# Designing a minibinder against adenine phosphoribosyltransferase

The target is adenine phosphoribosyltransferase from Lachnoclostridium phytofermentans.

Target sequence: MKKLEEYVRSIPDFPEEGIIFRDVTSVLQDKDSLKMSIDQMQENLNGLDFDVIVGPESRGFIFGVPIAYNLNKAFIPVRKKGKLPCETVEMEYALEYGTATIEMHKDSIKPGQKVVIIDDLIATGGTIEAITKLIEQLGGEVVKIVFLMELEGLMGREKLKGYDIASVIKYAGK

Starting binder: RRLEFPATLTLGRVLRLLLDDYRKREPAYIELFPDSHDDNVWVAQFIDARTPPSNPRVLGTAVVARFEDGSFVAVLR

All structures here are computed, and so is every verdict on whether binding rises, falls or holds; nothing is measured.

## Arg13Lys, Glu31Arg, Leu32Arg and Arg77Tyr

With these four substitutions, computed binding goes down sharply, and the binder cannot be placed reliably. In the starting design, Leu32 of the binder's second strand rests against target Ile19 and Phe21, while its neighbor Glu31 forms a salt bridge with target Arg22. Arginines here would put charge on a hydrophobic patch and replace an attraction with a repulsion. Either could matter, but neither is tested alone.

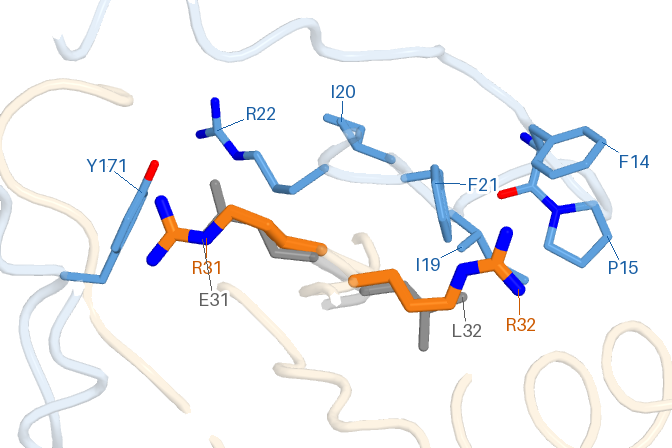
Leu32Arg and Glu31Arg, laid onto the earlier pose near target Ile19, Phe21 and Arg22, with old side chains in gray, new ones in orange and target residues in blue. Throughout, dashed lines are the polar contacts of just the one model drawn; some don't hold up in repeat predictions, and the text doesn't count them.

## Arg16Thr

Predicted affinity is essentially unchanged. Arg16, in the binder's helix, lies against target Glu16 and forms a salt bridge and a backbone hydrogen bond with Glu17. Threonine only grazes Glu16, so these interactions appear dispensable. The starting design remains the best so far.

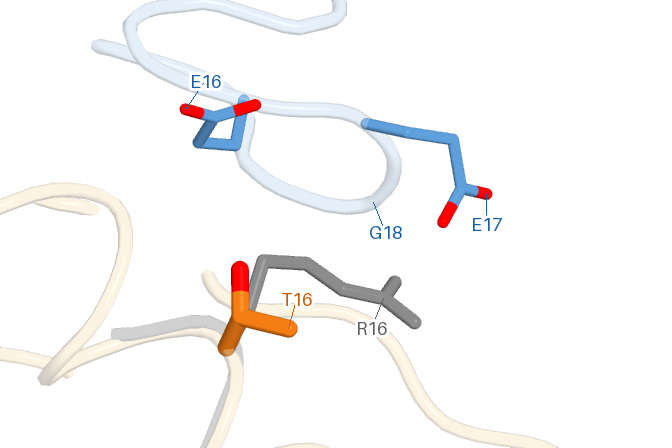
Arg16Thr beside target Glu16, Glu17 and Gly18.

## Arg16Ala, Leu32Asp and Asp35Lys

This variant is predicted to bind much more weakly, and no trustworthy binding arrangement emerges. Since position 16 tolerates a small residue, suspicion falls on the other substitutions. Aspartate at 32 would bury a charge against target Ile19 and Phe21, and lysine at 35 would sit near the positive target Arg59.

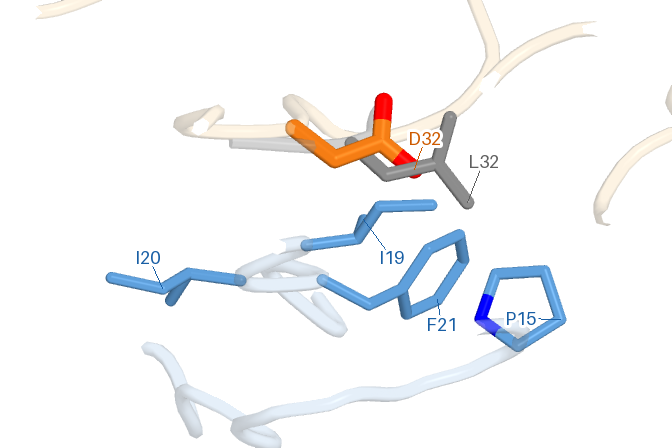
Leu32Asp near target Pro15, Ile19, Ile20 and Phe21.

## Asp35Glu, Val58Thr and Arg77Val

The modelled interaction holds about steady, and the variant is not kept. Binder Glu35 preserves the backbone hydrogen bond to target Arg59, and Thr58 still meets target Gly173 but not Lys174. Val77, in the binder's last strand, stays against target Leu154 while giving up the salt bridge to Glu96, another charge pair that seems optional.

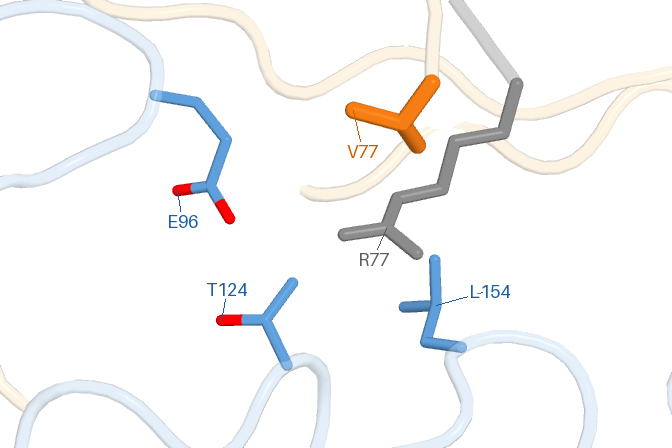
Arg77Val with target Glu96, Thr124 and Leu154.

## Leu19Phe

Predicted affinity decreases. Leu19 in the binder's helix sits against target Gly18, whereas phenylalanine finds no lasting contact. Binder Arg16 and Arg23 also lose their salt bridges to target Glu17. The larger ring may disturb how the helix lies along this target loop.

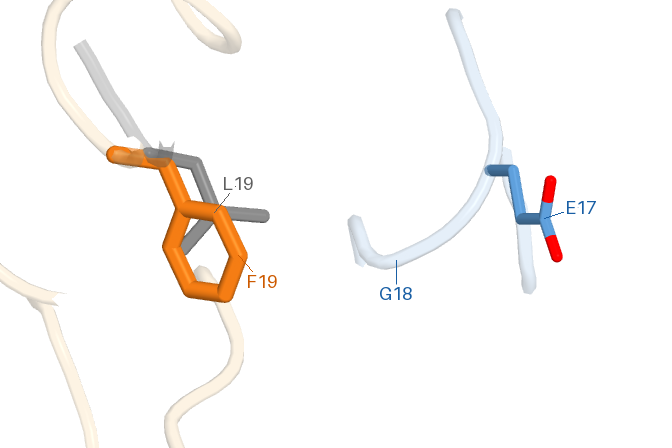
Leu19Phe next to target Glu17 and Gly18.

## Val43Asn

Computed binding goes up, and this becomes the best design so far. Like valine, asparagine in the binder's third strand touches target Leu151 and Leu154, but it also reaches Ala123. Nearby, binder Gln45 gains a hydrogen bond to the backbone of target Gly153 and binder Thr61 settles against the same residue, while Arg77 leaves target Leu154. Asparagine shows no hydrogen bond of its own to the target, so the benefit may lie in a better local fit.

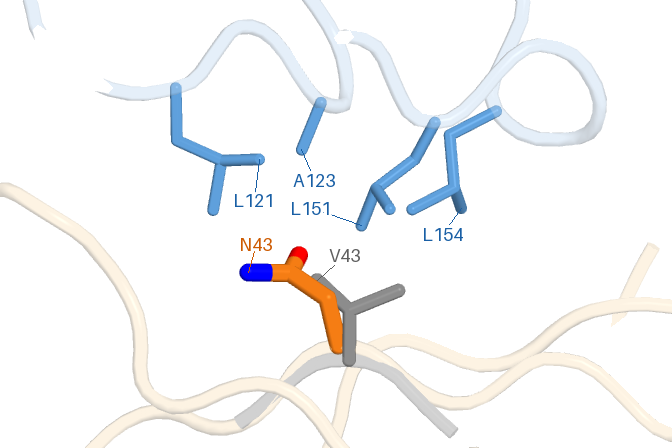
Val43Asn among target Leu121, Ala123, Leu151 and Leu154.

## Arg13Glu, Ile30Met, Ser36Asn and Gln45Asp

Together these leave predicted affinity about where it was, so they are not carried forward. Binder Met30 keeps the backbone hydrogen bonds to target Gly18 and Ile20, which need no particular side chain. Asn36, in a binder loop, retains a hydrogen bond to target Asp120 and adds bonds to Asp119 and the Leu121 backbone. Meanwhile Glu13 loses the salt bridge to target Glu16, and Asp45 the bond to target Gly153. Gains and losses may cancel.

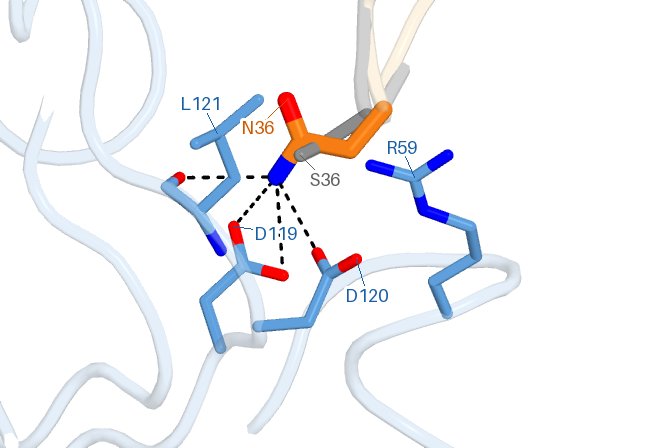
Ser36Asn with target Arg59, Asp119, Asp120 and Leu121.

## Asn43Gln, Ala62Tyr, Ala65Val and Arg77Phe

The modelled interaction gets weaker. Binder Gln43 and Val65 touch the same target residues as their predecessors, and Phe77 trades a salt bridge for contact with target Glu96, Thr124 and Leu154. Tyr62 makes no persistent contact, and binder Gln45 and Thr61 both let go of target Gly153. Added bulk may unsettle this region, though no single substitution can be blamed.

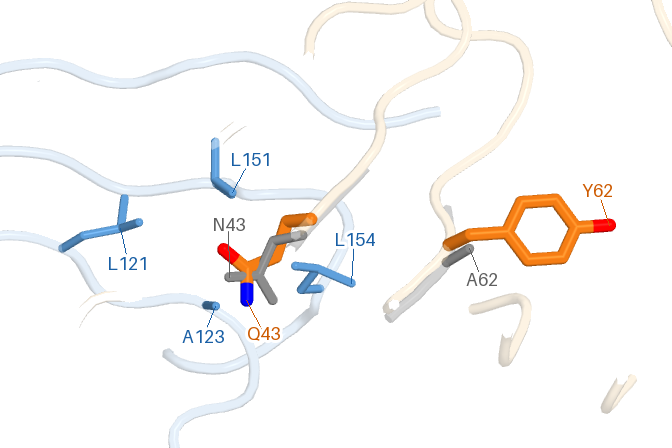
Asn43Gln and Ala62Tyr near target Ala123, Leu151 and Leu154.

## Leu19Ser, Ile47Val and Ala62Trp

Here computed binding drops steeply. None of the new side chains engages the target consistently, although binder Ile47 and Ala62 were only marginal contacts before. Ser19 loses target Gly18, and the salt bridges from binder Arg16 and Arg23 to target Glu17 disappear, just as with Leu19Phe. Leucine may be the right size to seat the helix, but Trp62 could share responsibility.

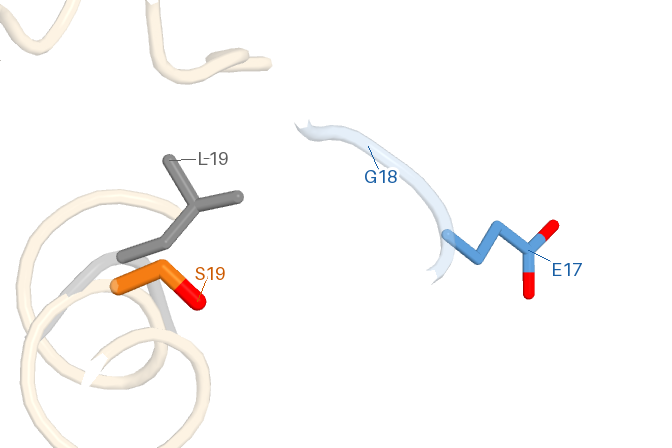
Leu19Ser next to target Glu17 and Gly18.

## Phe33Gln, Ala62Phe, Val63Ala and Val75Asp

This combination is expected to hurt binding. Phe33, in the binder's second strand, contacts target Arg22, Leu151 and Tyr171; glutamine is more polar and no longer reaches Tyr171. Binder Ala63 largely withdraws from target Tyr97, and Asp75 brings a negative charge close to target Glu96. Each is a plausible cost, and an aromatic residue at binder position 62 again finds no partner.

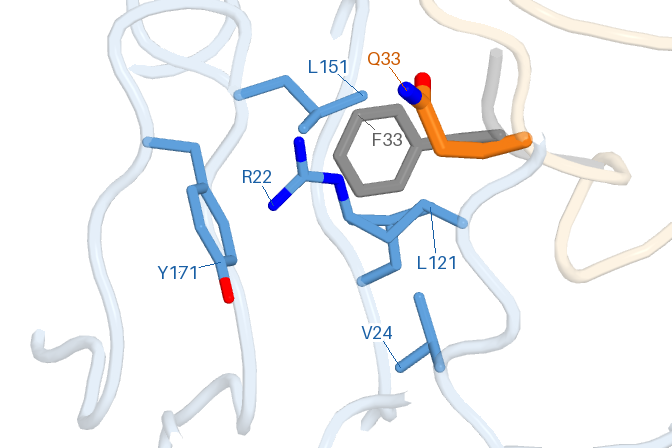
Phe33Gln with target Arg22, Leu151 and Tyr171.

## Phe33Lys

The variant is predicted to bind more weakly. Lysine reaches target Arg22, Leu151 and Tyr171, as phenylalanine does, but places a positive charge beside Arg22 in a partly hydrophobic site. Binder Asn43 also loses target Ala123, and Gln45 its bond to target Gly153. Touching the same residues is apparently not enough when the chemistry is mismatched.

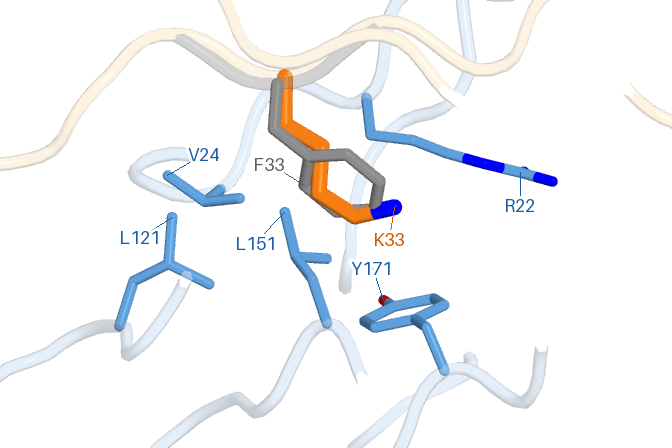
Phe33Lys with target Arg22, Leu151 and Tyr171.

## Tyr29Trp, Ile30Val, Phe33Ile and Val73Tyr

Computed binding shows no real change, and the Val43Asn design stays in place. Binder Ile33 keeps phenylalanine's partners and adds target Leu121. Set beside glutamine and lysine, this suggests that the position needs hydrophobicity more than a ring. Binder Val30 preserves the backbone pairing, Trp29 keeps target Ile20 but not Gly18, and Tyr73 stays against target Tyr97.

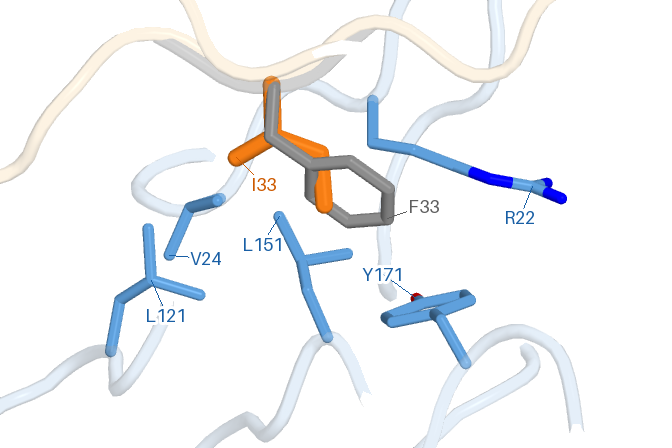
Phe33Ile with target Arg22, Leu121, Leu151 and Tyr171.

## Val73Ile

Predicted affinity stays about level, so valine is retained. In the binder's last strand, Val73 leans on target Tyr97, while isoleucine only brushes it. That contact probably contributes little.

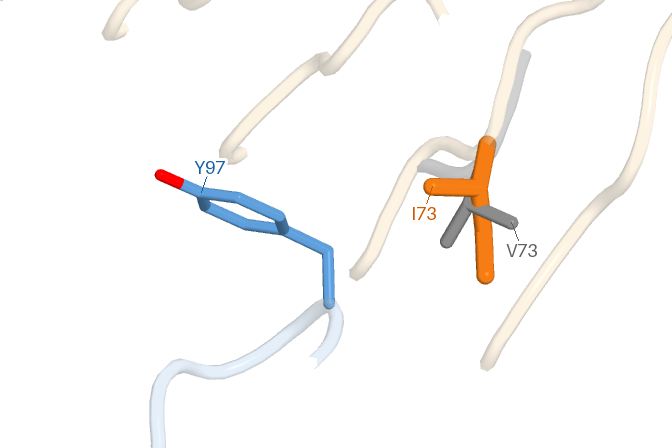
Val73Ile beside target Tyr97.

## Arg16Pro

With proline here, the modelled interaction weakens. Binder Pro16 still touches target Glu16 but has no salt bridge to Glu17. Threonine lost that bridge without penalty, so the likelier cause is the backbone: proline lacks the amide hydrogen a helix needs and tends to bend it.

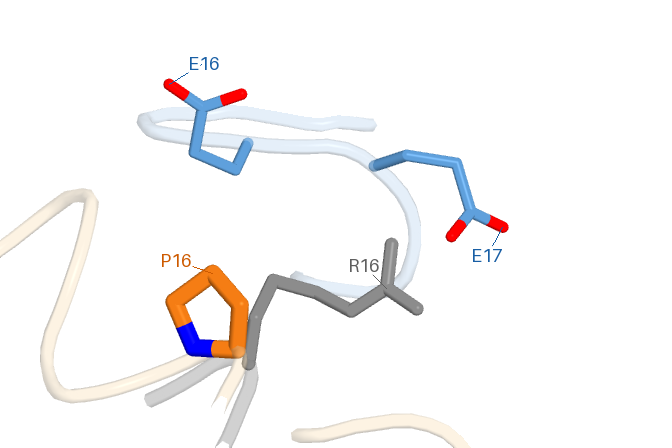
Arg16Pro beside target Glu16 and Glu17.

## Gly12Tyr, Arg16Trp, Asp35Arg and Phe67Tyr

Predicted affinity decreases greatly. Several contacts are new: binder Tyr12 lies against target Pro15 and Glu16, Arg35 bonds to target Glu96 and Thr124, and Tyr67 bonds to the backbone of target Tyr97. However, binder Trp16 loses hold of the target, Leu15 leaves target Pro15, and Arg77 loses its bridge to target Glu96. Crowding along the helix is possible, but the contacts do not explain so large a drop.

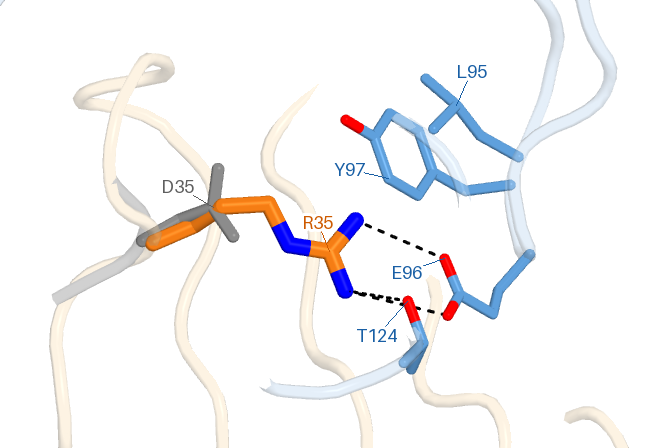
Asp35Arg near target Glu96, Tyr97 and Thr124.

## Glu31Asp, His37Gln, Gln45Phe and Phe67Thr

This variant is predicted to bind more tightly and becomes the best design so far. Binder Phe45 exchanges a hydrogen bond for broad contact with target Leu151, Gly153, Leu154, Tyr171 and Ala172, a largely nonpolar surface suited to a ring. Binder Asp31 keeps the salt bridge to target Arg22 and adds a hydrogen bond to Tyr171. In the binder's loop, Gln37 reproduces histidine's bonds to target Lys80, Asp119 and Thr127, while Thr67 gives up only a faint contact.

Phe45 is an appealing explanation, but its effect is not isolated. Binder Asn43 no longer touches target Ala123, so that contact seems inessential.

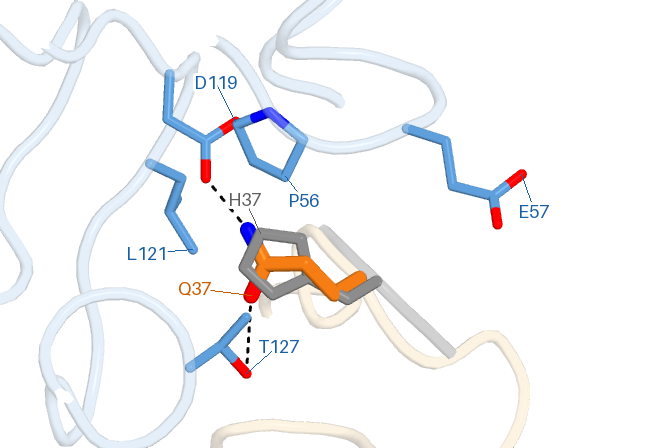
His37Gln among target Pro56, Asp119 and Thr127.

## Asp31Val, Gln37His and Val75Phe

The modelled interaction gets stronger, and all three substitutions are kept. Binder Val31 stays against target Arg22 and Tyr171 without the salt bridge or hydrogen bond, so an acid is not required there. Restored His37 keeps the same hydrogen bonds and fits more closely against target Asp119. Binder Phe75 extends from target Glu96 to Tyr97, which binder Val73 releases. Better packing may underlie the gain, though the credit cannot be divided.

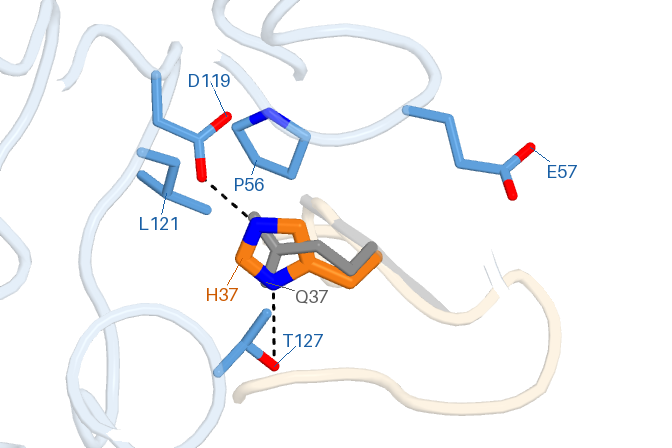
Gln37His among target Pro56, Asp119 and Thr127.

## The final design

The last variant is the best overall. It carries Glu31Val, Val43Asn, Gln45Phe, Phe67Thr and Val75Phe, has a confidently modelled interface, and is predicted to bind far more tightly than the starting design.

Final binder: RRLEFPATLTLGRVLRLLLDDYRKREPAYIVLFPDSHDDNVWNAFFIDARTPPSNPRVLGTAVVARTEDGSFVAFLR

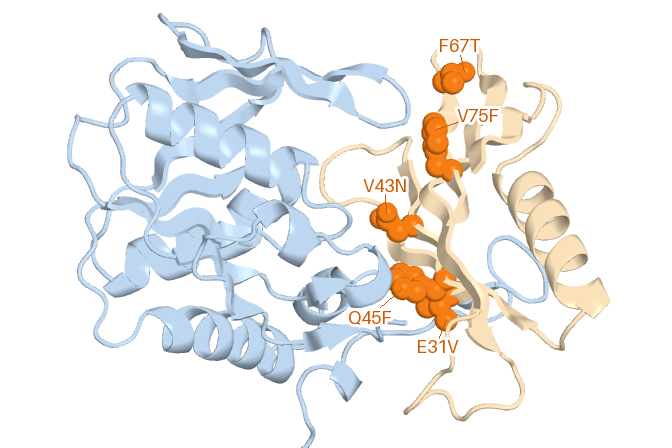
The final complex, with the target in pale blue, the binder in pale orange and side chains that differ from the start as orange spheres.

## What this target wants from a binder

The predictions favor a binder strand whose positions 30 and 32 pair with the backbone of target Gly18, Ile20 and Arg22. Position 30 accepts isoleucine, methionine or valine. Leucine at 32 covers target Ile19 and Phe21, and position 33 suits a hydrophobic residue such as phenylalanine or isoleucine. In the following loop, serine or asparagine at 36 and histidine or glutamine at 37 supply hydrogen bonds around target Asp119, Asp120 and Thr127.

The strongest modelled design combines Asn43 and Phe45 over target Leu151 and Leu154 with Phe75 against target Glu96 and Tyr97. Of these, only Asn43 is shown to help predicted binding on its own. The helix favors Leu19 against target Gly18, while the salt bridges from binder positions 16, 31 and 77 each appear expendable.

The predictions argue most directly against proline at binder position 16, phenylalanine at 19 and lysine at 33. Charges at 32, positive residues at 31 or 35, serine at 19, aromatics at 62 and aspartate at 75 also look risky, although each appears only alongside other substitutions.